# Fitting a minibinder to a mixed polar and nonpolar site

How does a small helical protein cover nonpolar side chains when charged groups lie right beside them? Burying hydrocarbon is generally favorable, but a charge taken out of water needs a new partner. This site on the UPF0146 protein AArcS_2384, from Halobacteria, poses that problem: it consists mostly of loops, with leucines and prolines among arginines and acidic residues.

Target sequence: MPHTDSAAIADRLARFDRVVEVGVGRRPDVAGALADRGVTVTATDITPREGPENVEFVLDDITDPTPEVYADADAIYALDLPPELHRPTAGVAREHDAVFVFTTLGGDPPAIPVERETLPTETLYWAREGPS

Starting minibinder, 83 residues: DYLSDDLRDRMEEFARRNGLDFFFDYLIDNYGRRPTWREFADFFDDLSDEILYRVERFFRRFGREDRRLFSFYRMFYWQYGRF

Predicted complex (target, then binder):
Amino acid sequence: MPHTDSAAIADRLARFDRVVEVGVGRRPDVAGALADRGVTVTATDITPREGPENVEFVLDDITDPTPEVYADADAIYALDLPPELHRPTAGVAREHDAVFVFTTLGGDPPAIPVERETLPTETLYWAREGPS
Amino acid sequence: DYLSDDLRDRMEEFARRNGLDFFFDYLIDNYGRRPTWREFADFFDDLSDEILYRVERFFRRFGREDRRLFSFYRMFYWQYGRF
Repeated sequence: MPHTDSAAIADRLARFDRVVEVGVGRRPDVAGALADRGVTVTATDITPREGPENVEFVLDDITDPTPEVYADADAIYALDLPPELHRPTAGVAREHDAVFVFTTLGGDPPAIPVERETLPTETLYWAREGPS
Repeated sequence: DYLSDDLRDRMEEFARRNGLDFFFDYLIDNYGRRPTWREFADFFDDLSDEILYRVERFFRRFGREDRRLFSFYRMFYWQYGRF
């Protein structure tokens, strides 16, 4: 069953100054909560999306990324990220020295090395840096 | 590799009752080859919130009963899911 712990995720990501959400879709709740806390948030998707005025939206495909979108990000995050996108997104995060954090749909296992953090209704995955 | 006849029949009945015949046809036509993210978005981007809600209900009902169908559910939910 799909679900989200928007407030809990925002609590964990609020320590970063600048973040990018990959694939915001129709759920800008975490981005909005972070922006309300003073985090600089850029939300991306492959199609135009509406969202909070305090969140910048940029049209971008993580599999063909525009480097300027990610250049100053302290963290990149993605919610309910499909398994085929775990490794490409991790590559972008590594290229830009950003922390990579994500959740998955329906208990999908991570396709990359992670540390796990249990939230009330889902698991937050923190990508590991280093040789893999 | 193939939808079972029972699952296909139940999906078709749900789709007919919810005005989703066009979506059911799309799934059947693409069951053998999953569309790209761009192709998937092109199909769904102009649909109303009400239709997208019904598609989400469809996937919540059937999406976990077949591996390929669940792949479509992942694509849909990431781009169009709401809570």

All structures and binding effects here are model predictions, and experiments might show something different. Each trial edits the baseline, the best design so far. Edits always refer to the binder, and target residues are marked as such.

## Helix 5 and the binder's tail

Trial 1, Tyr80Asp/Phe83Ala, ranks far lower than the starting design. In that baseline, binder Tyr80 lies against target Arg26, and Phe83 against target Thr4 and Arg27. The variant cannot be placed reliably, so its contacts are unknown. Removing both rings plausibly takes away surfaces on which the arginines rest, but the two effects cannot be separated.

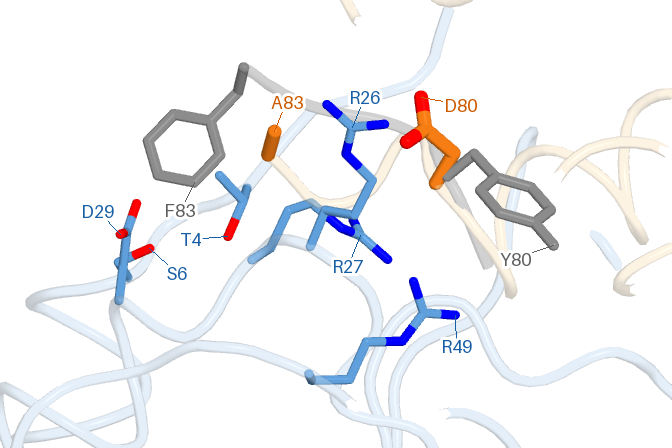
Tyr80Asp/Phe83Ala overlaid on the earlier pose, with old side chains gray, new ones orange and target residues, including Thr4, Arg26 and Arg27, blue. Dashes in these pictures mark polar contacts in a single prediction; a bond that most other predictions lack is treated as absent in the text.

With Tyr77Glu/Arg82Glu in trial 2, computed binding goes down sharply. Binder Tyr77 had hydrogen-bonded to target Arg27 and touched target Asp80 and Leu105, while Arg82 lay against the like-charged target Arg26. Glutamates might seem natural partners for those arginines, yet no dependable pose emerges. One possible cost is an acid beside target Asp80.

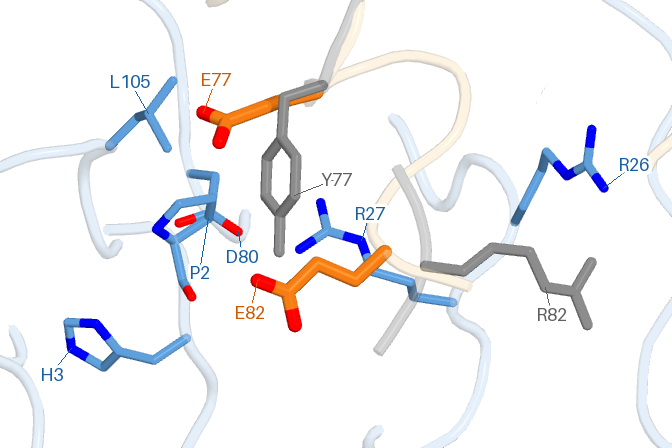
Tyr77Glu/Arg82Glu overlaid on the earlier pose, near target Arg26, Arg27, Asp80 and Leu105.

## Helix 3 and the nonpolar patch

Trial 3, Asp45Ser/Trp78Val, gives a much poorer predicted binder. Binder Asp45 had touched target Thr47. Trp78 had nestled among target Val22, Gly23, Asp80, Leu81, Pro82 and Leu85, hydrogen-bonding to the backbone of target Leu79. The variant's placement is uncertain. Valine is probably too small to cover this patch, though the serine may also contribute.

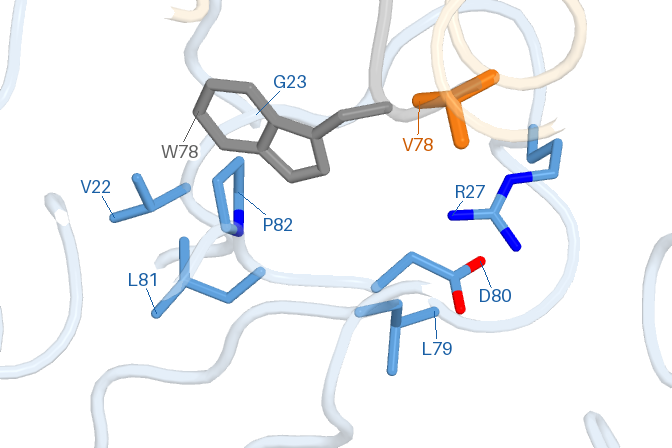
Trp78Val among target Val22, Gly23, Leu79, Leu81 and Pro82.

In trial 4, Trp37Arg/Trp78Phe, the modelled interface improves greatly. Binder Trp37 had contacted target Pro82, Glu84 and Leu85. Arg37 keeps target Leu85, reaches target Ile46, and forms a salt bridge with target Asp61 and a hydrogen bond with target Thr63. Arginine suits such mixed surroundings because it has a nonpolar stem and a charged tip.

Binder Phe78 covers most of the old patch, giving up target Val22 and Leu79 but adding a backbone hydrogen bond to target Arg27. Binder Tyr77 gains a similar bond, and Met75 meets target Pro82. The gain belongs to the pair, and both edits enter the baseline.

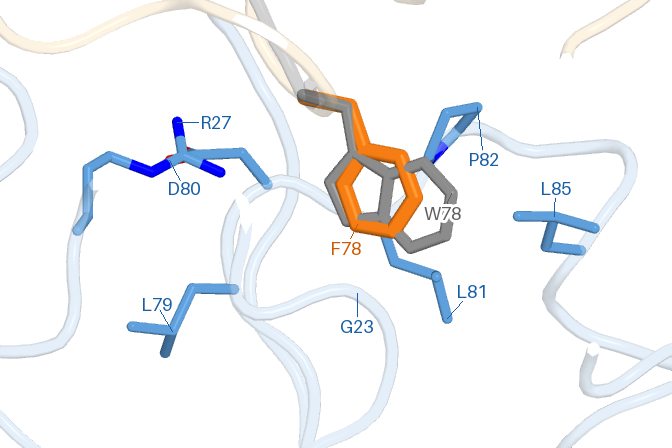
Trp78Phe among target Gly23, Arg27, Leu81, Pro82 and Leu85.

## The charged borders of the patch

Trial 5, Tyr80Trp, comes out far behind in the prediction. Either ring rests against target Arg26, but binder Arg82 now loses its packing there, and the newly gained contacts of Met75 and Tyr77 disappear. The larger ring seems to keep its own partner at the expense of how helix 5 sits.

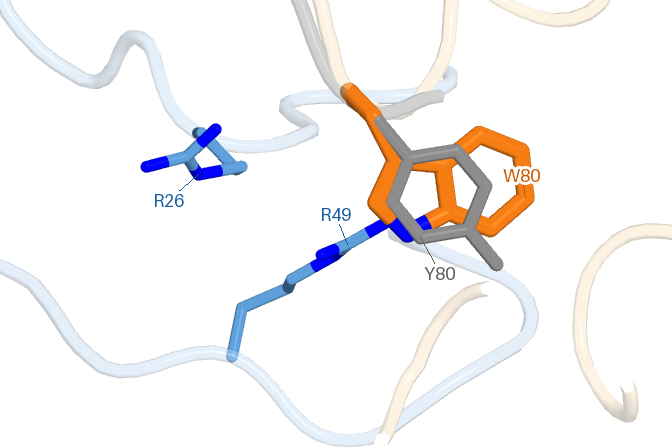
Tyr80Trp beside target Arg26 and Arg49.

Arg37Ile, in trial 6, also ranks far lower. Isoleucine retains only target Leu85, losing target Ile46 and the polar links to target Asp61 and Thr63. Farther away, binder Tyr80 slips off target Arg26. This suggests that nonpolar bulk cannot replace the arginine's reach and charge.

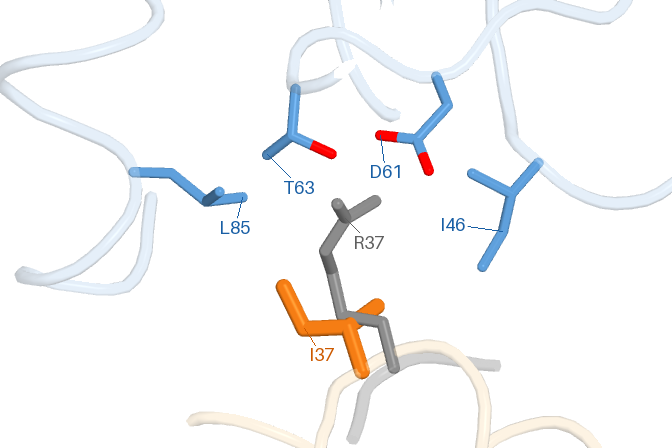
Arg37Ile with target Ile46, Asp61, Thr63 and Leu85.

Trial 7 makes Arg34Tyr/Tyr80Gln, and the modelled interface deteriorates severely. The edits remove the charge that paired with target Glu84 and the ring that lay against target Arg26. Either loss could matter, and without a trustworthy pose the new side chains cannot be assessed.

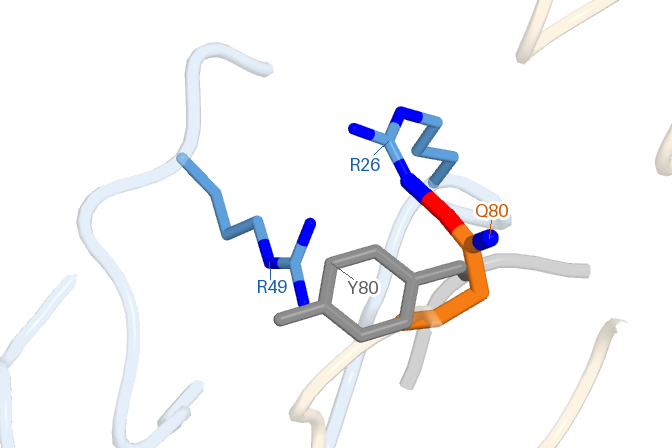
Tyr80Gln beside target Arg26 and Arg49.

In trial 8, Tyr80Val sends computed binding steeply down. Valine only grazes target Arg26, and binder helix 3 loses contacts with target Ile46, Thr47 and Asp61. A short, branched side chain probably cannot supply the flat face that tyrosine offers an arginine.

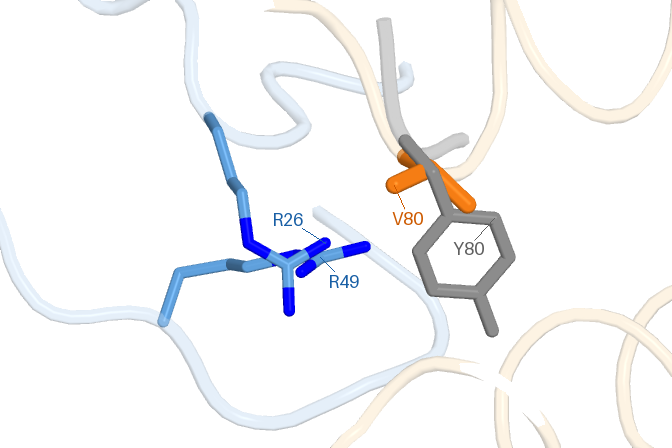
Tyr80Val beside target Arg26 and Arg49.

## Along the face of helix 5

Trial 9, Tyr77His, comes out ahead in the prediction. In the current baseline, binder Tyr77 hydrogen-bonds to target His3 and touches target Asp80 and Leu105. Histidine lets go of the first, keeps the other two and the backbone bond to target Arg27, and adds a hydrogen bond to target Asp80. A compact ring that gives this acid a polar partner may explain the gain, and would fit the result with glutamate in trial 2. His77 is carried forward.

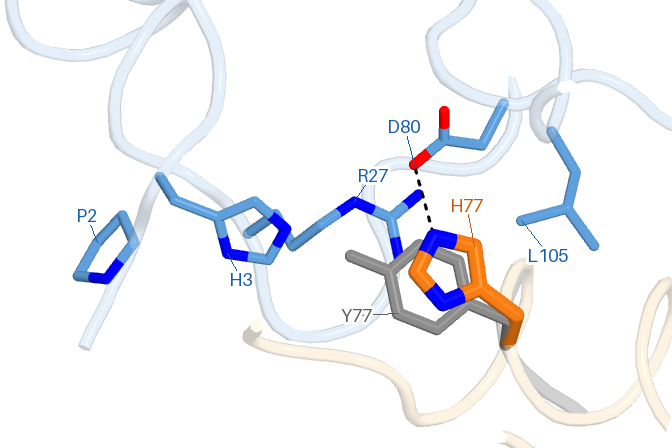
Tyr77His with target His3, Arg27, Asp80 and Leu105.

Trial 10 repeats Tyr80Trp on the new baseline and yields a poorer predicted binder. Tyrosine here has both packing and a backbone hydrogen bond with target Arg26, whereas tryptophan only brushes target Arg26 and Arg49. Binder Arg64 also loses its bond to the backbone of target Gly106. Being aromatic is apparently not enough at this position.

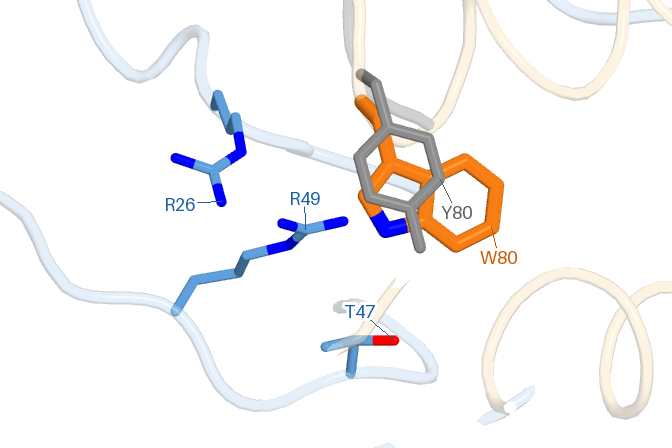
Tyr80Trp near target Arg26, Thr47 and Arg49.

Asp45Arg/Gln79Glu, trial 11, falls far behind in the prediction. Binder position 45 gives up target Thr47 and finds no lasting partner. Glu79 keeps the backbone hydrogen bond to target Arg49 and adds a salt bridge with it, but also sits near the target's own Asp45. That repulsion may offset the new attraction, although the other edit could equally be responsible. A new charge must be judged against all its neighbors.

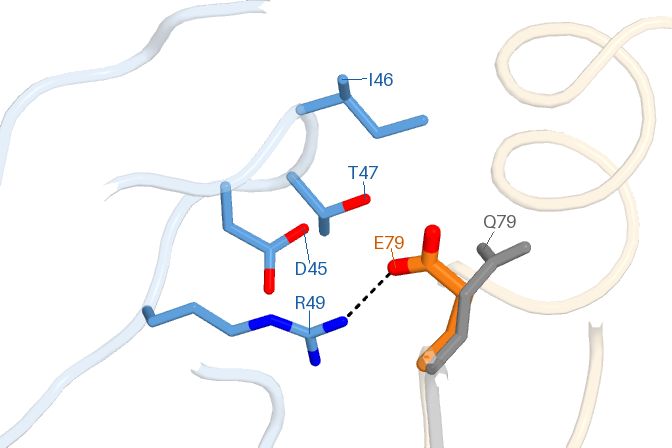
Gln79Glu among target Asp45, Ile46, Thr47 and Arg49.

Trial 12, Arg74Pro/Gln79Ile, ranks much lower. Nonpolar contact spreads: binder Pro74 touches target Pro82, Pro83 and Leu105, and Ile79 reaches target Ile46 while keeping its backbone bond. However, the salt bridge from binder Arg74 to target Asp108 is gone, as are several contacts of helix 3. Proline also lacks the backbone hydrogen that a helix normally uses. These costs probably outweigh the added packing.

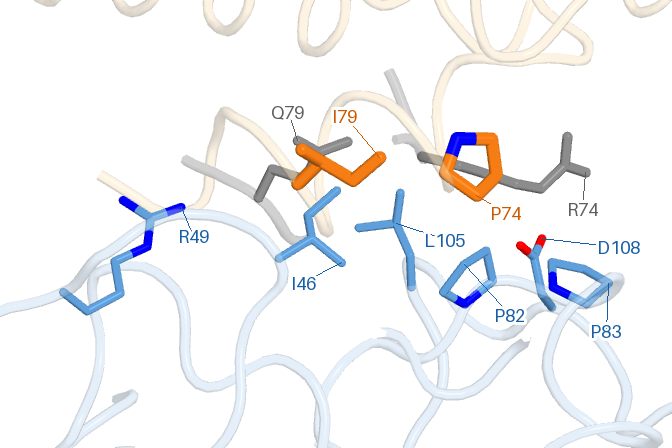
Arg74Pro/Gln79Ile with target Ile46, Arg49, Pro82, Pro83, Leu105 and Asp108.

## Helix 2 and the contact at target Leu105

With Phe23Leu in trial 13, computed binding is essentially unchanged. Neither side chain, on binder helix 2, makes persistent contact with the target, which probably explains the tolerance even though binder Met75 loses touch with target Pro82. The baseline keeps Phe23.

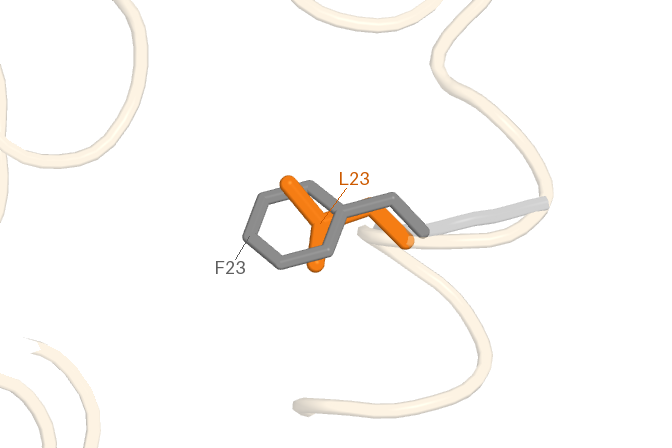
Phe23Leu, with no target residue near enough to be drawn.

Trial 14, Phe70Met, produces a better predicted binder. Both side chains lean from helix 5 onto target Leu105, and elsewhere binder Phe78 loses contact with target Asp80. The contacts do not explain the gain, though flexible methionine may fit the leucine more comfortably than a rigid ring. Met70 joins the baseline.

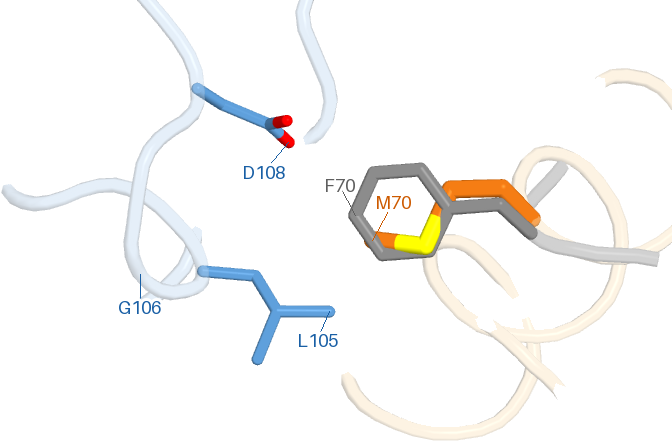
Phe70Met near target Leu105, Gly106 and Asp108.

## Helices 3 and 4 against the target's loops

In trial 15, Asp49Gln, the modelled interface deteriorates. The salt bridge from this helix 4 position to target Arg26 becomes a hydrogen bond, and binder His77 and Tyr80 lose their backbone bonds to target Arg27 and Arg26, respectively. The negative charge may help hold this arginine loop against the binder.

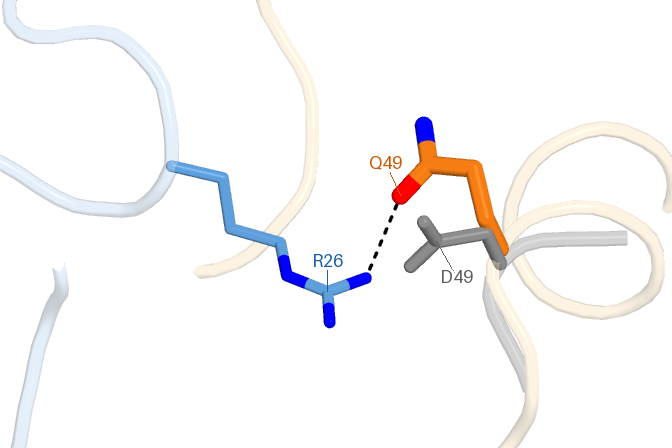
Asp49Gln beside target Arg26.

Computed binding drops heavily with Arg37Val in trial 16. In this baseline, binder Arg37 forms its salt bridge with target Asp45 and touches target Ile46. Valine preserves only the nonpolar contact, and backbone bonds to target Arg26 and Arg27 are lost too. As with isoleucine, the likely shortcoming is the absence of a long, positive side chain that can reach an acid.

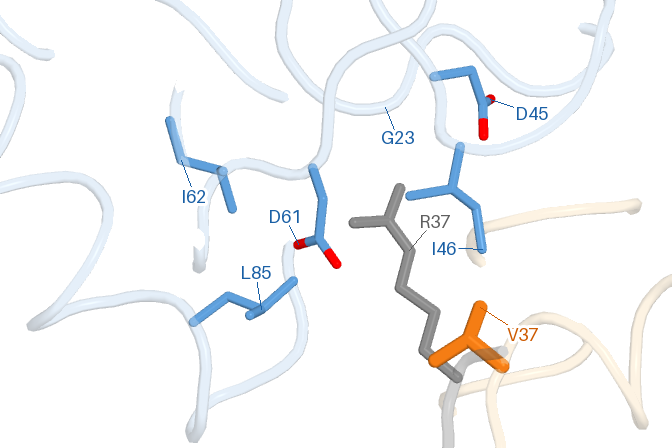
Arg37Val with target Asp45, Ile46, Asp61 and Leu85.

Trial 17, Ala41Met/Leu52Gln, ranks far below the baseline. On binder helix 3, methionine settles against target Ile46 and Thr47, which alanine scarcely reached. On helix 4, glutamine replaces leucine's packing against target Arg26 with a hydrogen bond. Meanwhile binder Asp45 leaves target Thr47, and His77 and Tyr80 lose their backbone bonds. Either edit might disturb the wider fit despite making reasonable local contacts.

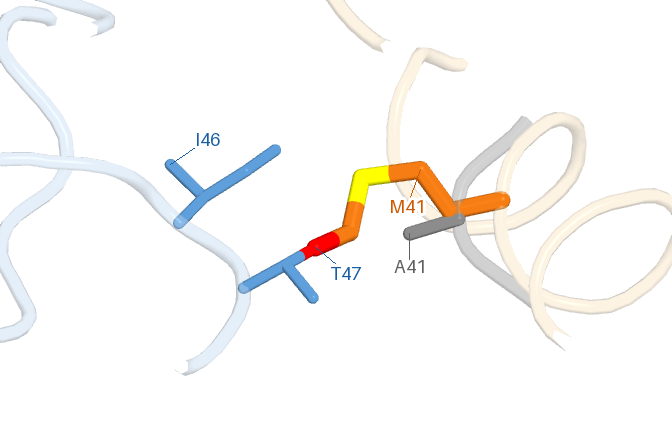
Ala41Met beside target Ile46 and Thr47.

## The interface as a whole

The best design is that of trial 14, carrying Trp37Arg/Phe70Met/Tyr77His/Trp78Phe. It ranks far higher than the start, and its interface is predicted with confidence.

Final sequence: DYLSDDLRDRMEEFARRNGLDFFFDYLIDNYGRRPTRREFADFFDDLSDEILYRVERFFRRFGREDRRLMSFYRMFHFQYGRF

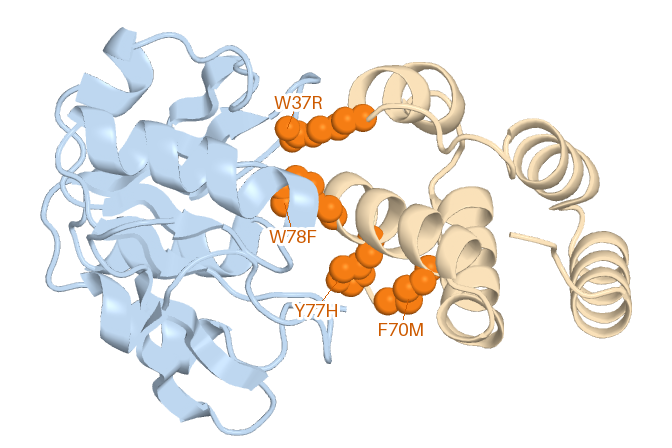
The final complex, with the target pale blue, the binder pale orange and side chains that differ from the start as orange spheres.

The predictions favor a binder whose helix 5 carries most of the interface. Phe78 covers the nonpolar patch around target Leu81, Pro82 and Leu85, although its benefit was never isolated. A flexible Met70 meets target Leu105, a compact His77 hydrogen-bonds to target Asp80, and Tyr80 is preferred to both tryptophan and valine against target Arg26.

Around that center, the predictions favor matched charges, most clearly binder Arg37 near target Asp45 or Asp61, and binder Asp49 at target Arg26. Binder Arg34 and Arg74 pair with target Glu84 and Asp108, though they were altered only in double edits.

They disfavor short nonpolar residues at binder position 37, a neutral amide at 49, and replacing Tyr80. With less certainty, they also argue against acids at 77 or 79, valine at 78 and proline within helix 5. Above all, they favor local changes that preserve the surrounding salt bridges and the backbone hydrogen bonds to target Arg26 and Arg27.